User: The target is an Rrf2 family transcriptional regulator from Flammeovirgaceae.

Target sequence: MKSSKFIVATHLMTILALNQGKKVTSAEIAWSINTNPVLVRKLISLLKKRNLVVSEVGADGGNKLAKKAFEITLLDIYNAIESGAVFQKPYGKINIECVIARNIMPVLDHHFNKAQLAMLGELSKTSLQTVSLEIIQSEKLKMR

Starting nanobody, numbered sequentially along the chain: EVQLVESGGGLVQAGGSLRLSCVASGIISNGTLMAWYRQPPGNERDWVATILYRYLEYADSVKGRFTVSRDNAKNTLYLQMNSLEPEDTATYYCWDSFRKIWGQGTLVTVSS

The predicted pose of the binder on its target:
């Protein structure tokens, strides 16, 4: 099952990118995303483990990117937030007497792995800086 | 309804400076993309500068001479224009991307 965590984490990372190295509090981030600060702090913890975000505690604390936005890809964010295969495996024991049952997962694994690698390959081509600039460009095209 | 009101325009000699203000009648936030545009006489509106959070972007023709900033406590966007040239003569407009509104404009005339 796909969750919104990847999109929310990307939104979080874009806020940090657009703040140009200035620290941003979890409350400010939560306001922008319209979510609670507890979820924001959980996502920050995951991003810190992958060296994408650094944080300081205290009254002057906050969050910022650990590297420059052009050095961070959508794949980096995906790997920090999502785990496991895109396609879920069936639960339970396999009926080994059935030829289909004992062979379907090995056969599908090849095709699923190929599809997942293609998706991950595409995510690796887009930097956080690109996403940030595209958001700005999208707003600039809305003249009324 | 929120309105934007620009001010600070006027006549200035080349090499001079002006500071334009754009006051919003409602709250503006760091997450709102605000911009300055200008319309030279007889021409289309040209983009000048953008601000979103602390991201600042400038047209090549004004980079190094103009600085955009905002004061959210005053709901005001600023454009500091230094080293003005006759080519900077235009009506300057501020833009609020969220509300998709323009101000009425303020005329800047730079004499040679």
């Amino acid at each position: 099952m796909k969750s919104s965590k990847f999109i929310v984490a990307t939104h979080l990372m874009t806020i940090l990118a657009l703040n140009q190295g200035k620290k941003v509090t979890s409350a400010e981030i939560a306001w922008s995303i319209n979510t609670n600060p507890v979820l924001v702090r959980k996502l920050i913890s995951l991003l810190k483990k992958r060296n994408l975000v650094v944080s300081e505690v205290g009254a002057d604390g906050g969050n910022k990117l650990a590297k420059k936005a052009f050095e961070i890809t959508l794949l980096d964010i995906y790997n920090a937030i999502e785990s496991g295969a895109v396609f879920q495996k069936p639960y339970g024991k396999i009926n080994i007497e059935c030829v289909i049952a004992r062979n379907i997962m090995p056969v599908l694994d090849h095709h699923f792995n190929k599809a997942q690698l293609a998706m991950l390959g595409e995510l690796s081509k887009t930097s956080l800086q690109t996403v940030s600039l595209e958001i700005i460009q999208s707003e600039k095209l809305k003249m009324r | 309804e929120v309105q934007l009101v620009e001010s600070g325009g006027g006549l200035v000699q080349a090499g001079g400076s002006l500071r334009l203000s754009c006051v919003a009648s409602g709250i503006i936030s760091n997450g709102t993309l605000m911009a300055w545009y200008r319309q030279p006489p007889g021409n289309e509106r040209d983009w000048v500068a953008t601000i979103l959070y602390r991201y600042l972007e400038y047209a090549d023709s004004v980079k190094g001479r103009f600085t955009v900033s905002r004061d959210n406590a005053k709901n005001t966007l600023y454009l500091q224009m230094n080293s003005l040239e006759p080519e900077d003569t235009a009506t300057y407009y501020c833009w609020d991307s969220f509300r998709k509104i323009w101000g009425q404009g303020t005329l800047v005339t730079v004499s040679s």

Expert: All structures and effects on binding discussed here are computed by a model, not measured.

User: What does Y53L do in the nanobody's CDR2, where the tyrosine lies against the target's I15, L18 and N19?

Expert: Predicted affinity decreases, and the model cannot place the variant reliably. Leucine is hydrophobic but probably covers this helical patch less well than a broad ring. The starting design remains the incumbent, the best so far.

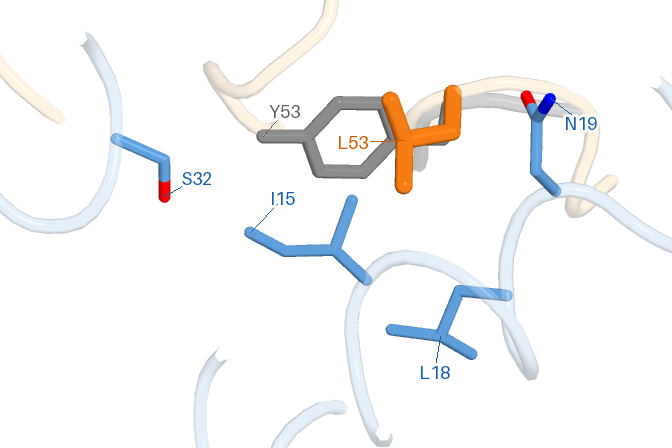
Y53L beside target I15, L18, N19 and S32, with the old side chain gray, the new one orange and target residues blue. Here and below, any dashes link polar atoms that lie close in one sampled model; the text counts only contacts that most of the models share.

User: Binder T50, also in CDR2, only grazes the target's K140. What about T50S?

Expert: The variant scores about level with the incumbent and is not kept. Serine makes no lasting target contact, so threonine's extra methyl group seems to contribute little.

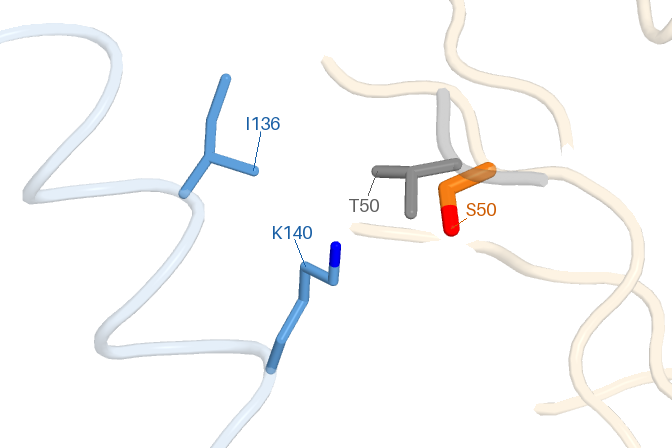
T50S with target I136 and K140.

User: Y55 in CDR2 forms a backbone-to-backbone hydrogen bond with target L18 and rests on L18, L133 and I136. How does Y55D fare?

Expert: It is predicted to bind more weakly, with no dependable pose, and is dropped. A short, charged side chain is probably a poor partner for these hydrophobic residues.

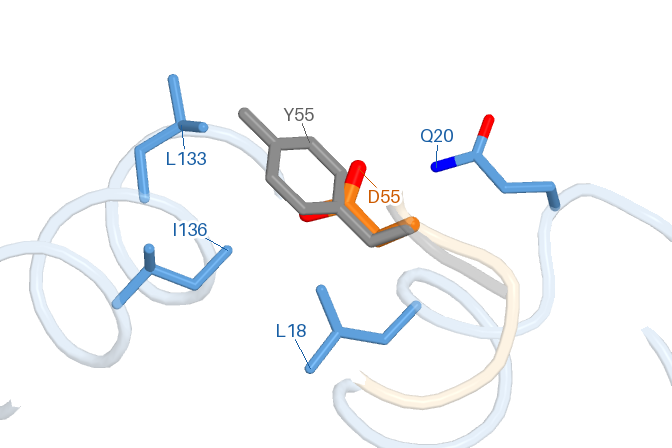
Y55D laid onto the earlier design's pose, with target L18, Q20, L133 and I136.

User: And Y53G, at the tyrosine that covers target I15, L18 and N19?

Expert: The modelled interaction gets weaker and the binder's placement becomes uncertain, so Y53 stays. Glycine offers no side chain to cover the patch and may also loosen the loop.

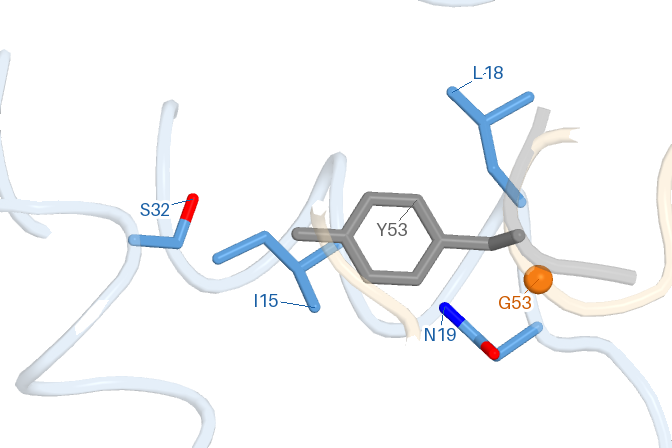
Y53G with target I15, L18, N19 and S32.

User: What happens with Y55R, at the ring lying on target L18, L133 and I136?

Expert: This variant scores below the incumbent and is set aside. No reliable pose emerges. Arginine is long enough to reach, but it would bring a charge to a nonpolar surface, as aspartate would.

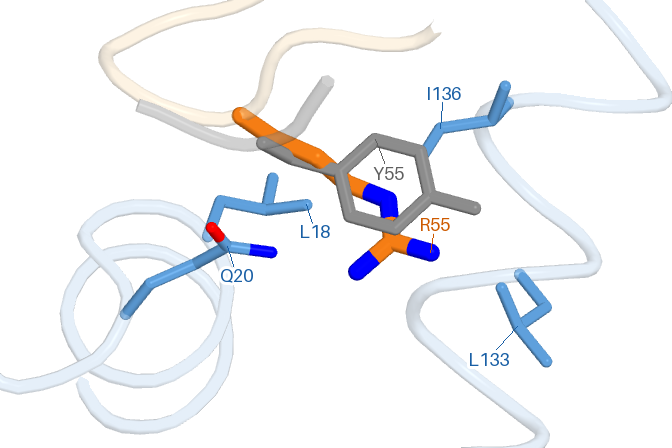
Y55R with target L18, Q20, L133 and I136.

User: In CDR1, S29 just brushes the target's W31. What is the effect of S29M?

Expert: Predicted affinity is essentially unchanged, and the incumbent stands. Methionine does settle against W31, but fuller contact here apparently adds little.

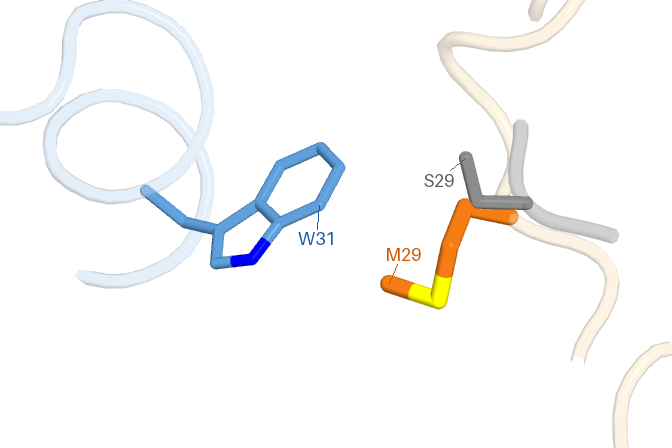
S29M with target W31.

User: How about Y55I, again at the tyrosine touching target L18, L133 and I136?

Expert: The variant is predicted to bind more weakly and is not adopted. Its pose is uncertain too. Isoleucine is uncharged, so charge cannot be the whole explanation at this position; the tyrosine's size and flat shape probably matter.

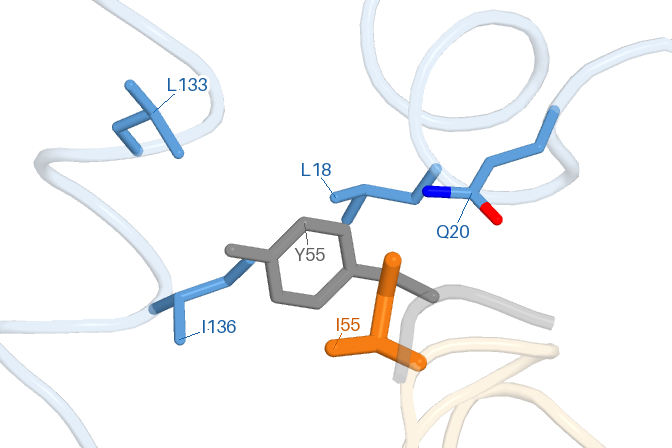
Y55I with target L18, Q20, L133 and I136.

User: I101 in CDR3 has no consistent contact with the target. What does I101F give?

Expert: The modelled interaction stays about the same, so I101 remains. Phenylalanine finds no stable contact either, suggesting that this position lies outside the working interface.

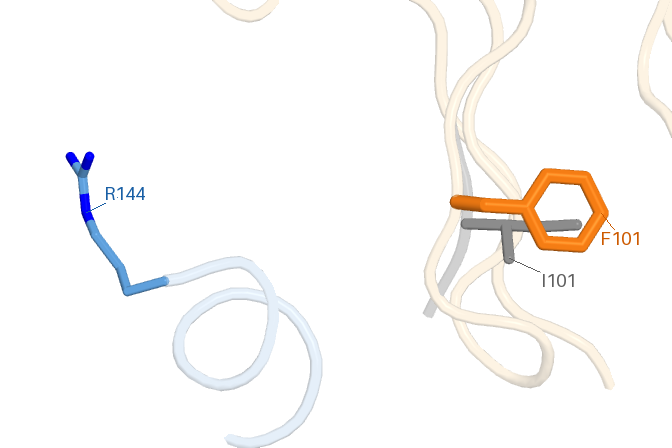
I101F with target R144.

User: Y55L/K100Y replaces both the tyrosine on target L18, L133 and I136 and a CDR3 lysine that grazes target K142. What is the result?

Expert: Predicted affinity decreases, the model offers no trustworthy pose, and neither replacement is kept. Their effects cannot be separated, although the result fits the pattern of the other Y55 variants.

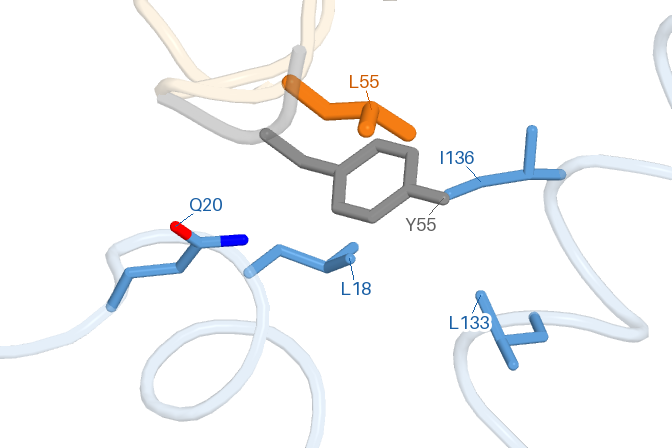
Y55L with target L18, Q20, L133 and I136.

User: R54 in CDR2 has a backbone-to-backbone hydrogen bond with target L18, hydrogen-bonds to N19, and sits against N19, Q20 and K22. How does R54Q do?

Expert: It scores above the starting design and becomes the incumbent. Glutamine keeps the backbone bond to L18 and the contacts with N19, Q20 and K22, though not the hydrogen bond to N19. Elsewhere, binder S29 now rests on target W31. A plausible reason for the gain is that a neutral side chain avoids repulsion from the positive K22.

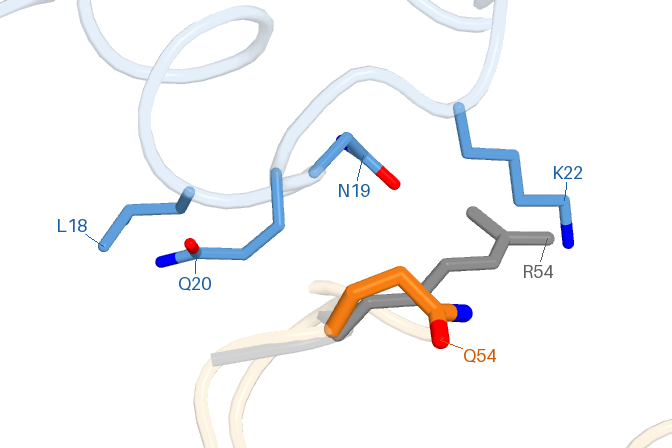
R54Q with target L18, N19, Q20 and K22.

User: W95 in CDR3 leans on the target's M143. What about W95F?

Expert: There is no real change in predicted affinity, and the R54Q incumbent stays. Phenylalanine still meets M143, which binder L33 and S97 now touch as well. The smaller ring seems sufficient, perhaps because these residues share the job.

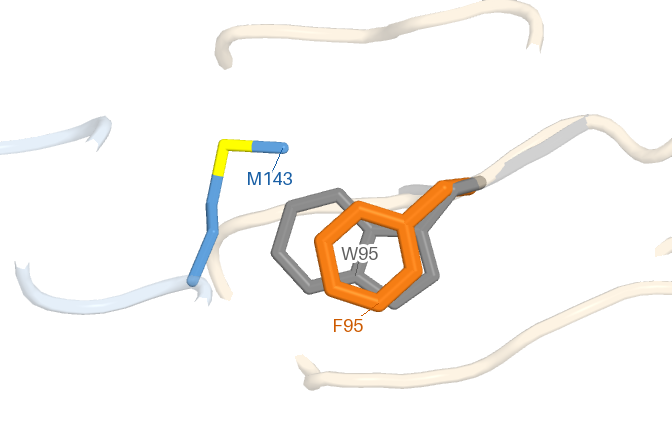
W95F with target M143.

User: E57 in CDR2 forms a salt bridge with target K140. What does E57R do?

Expert: The modelled interaction gets much weaker, leaving no credible pose, so E57 stays. Reversing the charge removes the salt bridge and would set two positive groups side by side. Both may contribute to the drop.

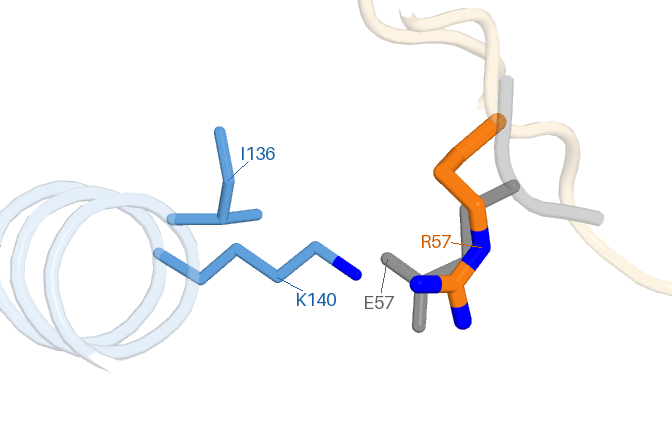
E57R with target I136 and K140.

User: And L52G, at the CDR2 leucine that contacts target L18?

Expert: The variant scores far below the incumbent and is discarded. The model cannot settle on how it docks. Glycine gives up the hydrophobic contact with L18 and may also unsettle the loop that carries binder residues 53 to 55.

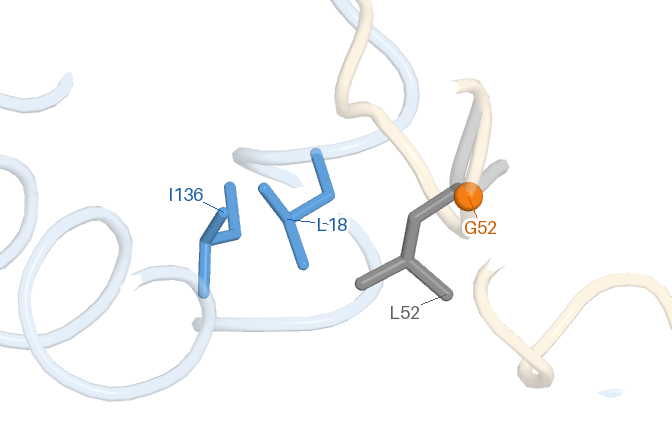
L52G laid onto the earlier design's pose, with target L18 and I136.

User: In the incumbent, S29 rests on target W31, while Y53 covers I15, L18 and N19 and hydrogen-bonds to S32. How does S29K/Y53W fare?

Expert: It is predicted to bind more tightly, and both replacements join R54Q in the new incumbent. K29 stays against W31. W53 lacks the bond to S32 but keeps I15, L18 and N19 and extends to V24 and E28. Binder S97 loses its packing against target E139.

A larger ring covering more surface is a likely explanation, consistent with the losses for leucine and glycine at 53. Neither replacement is tested alone, however, so the gain belongs to the pair.

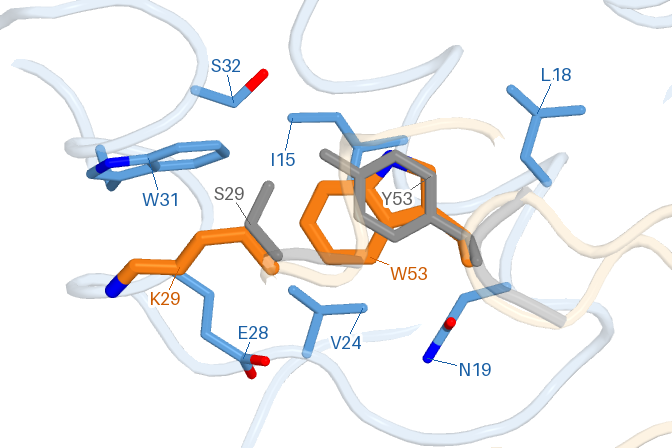
S29K/Y53W with target I15, L18, N19, V24, E28, W31 and S32.

User: S97 in CDR3 hydrogen-bonds to target E139. What happens with S97N?

Expert: Predicted affinity increases, so N97 is carried forward into the incumbent. Asparagine keeps a hydrogen bond to E139, adds one to its backbone, and lies against M143. Binder L33 also meets M143, and K100 bonds to the backbone of target K142, while Y55 loses touch with target L133. The longer amide side chain probably reaches polar partners that serine cannot.

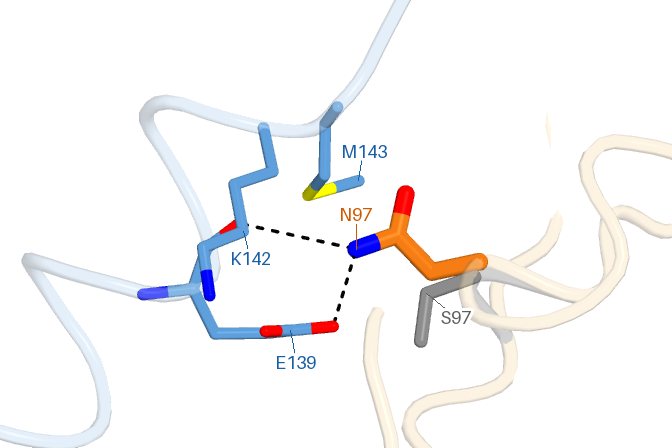
S97N with target E139, K142 and M143.

User: Binder K100 now hydrogen-bonds to the backbone of target K142. What is the effect of K100Q?

Expert: The modelled interaction gets stronger, making this variant the incumbent. Glutamine preserves that hydrogen bond. The binder's framework residue Y37 gains a bond to the backbone of target R144, W95 meets R144, and N97 meets K142, although Y55 no longer packs against target L18. Removing a positive charge near K142 and R144 may let this end of the target sit closer.

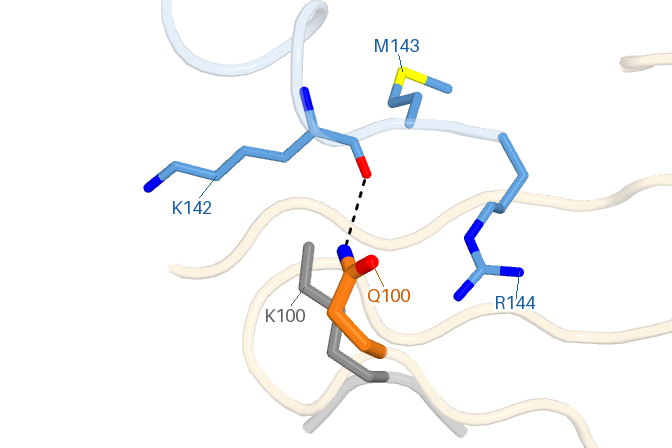
K100Q with target K142, M143 and R144.

User: Which design is best overall?

Expert: The one carrying S29K/Y53W/R54Q/S97N/K100Q. It scores far above the starting nanobody, though its predicted interface is only moderately confident.

Final sequence: EVQLVESGGGLVQAGGSLRLSCVASGIIKNGTLMAWYRQPPGNERDWVATILWQYLEYADSVKGRFTVSRDNAKNTLYLQMNSLEPEDTATYYCWDNFRQIWGQGTLVTVSS

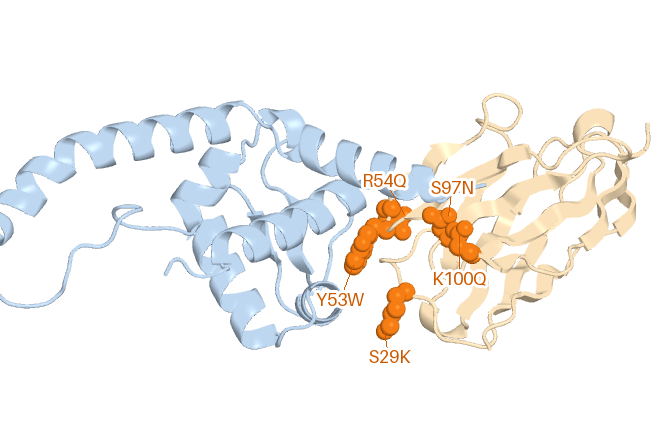
The whole final complex, with the target pale blue, the binder pale orange and side chains that differ from the start as orange spheres.

User: What does this target want from a binder?

Expert: The predictions favor a CDR2 fitted closely around the target's L18. That means a hydrophobic side chain such as leucine at binder position 52, a large aromatic at 53 spanning target I15 to E28, and tyrosine at 55 against target I136. The backbones of binder 54 and 55 hydrogen-bond to L18, neutral glutamine is preferred to arginine at 54, and E57 supplies a negative partner for target K140.

Along the target's end, from E139 to R144, the predictions favor neutral amides at binder 97 and 100 that can hydrogen-bond to its backbone. Binder L33, Y37 and an aromatic at 95 provide the packing against M143 and R144. Positions 29, 50 and 101 look more tolerant, on the few replacements tried.

The predictions argue against shrinking 52 or 53, putting charged or aliphatic residues at 55, and placing positive charge at 54, 57 or 100, next to the target's K22, K140 and K142.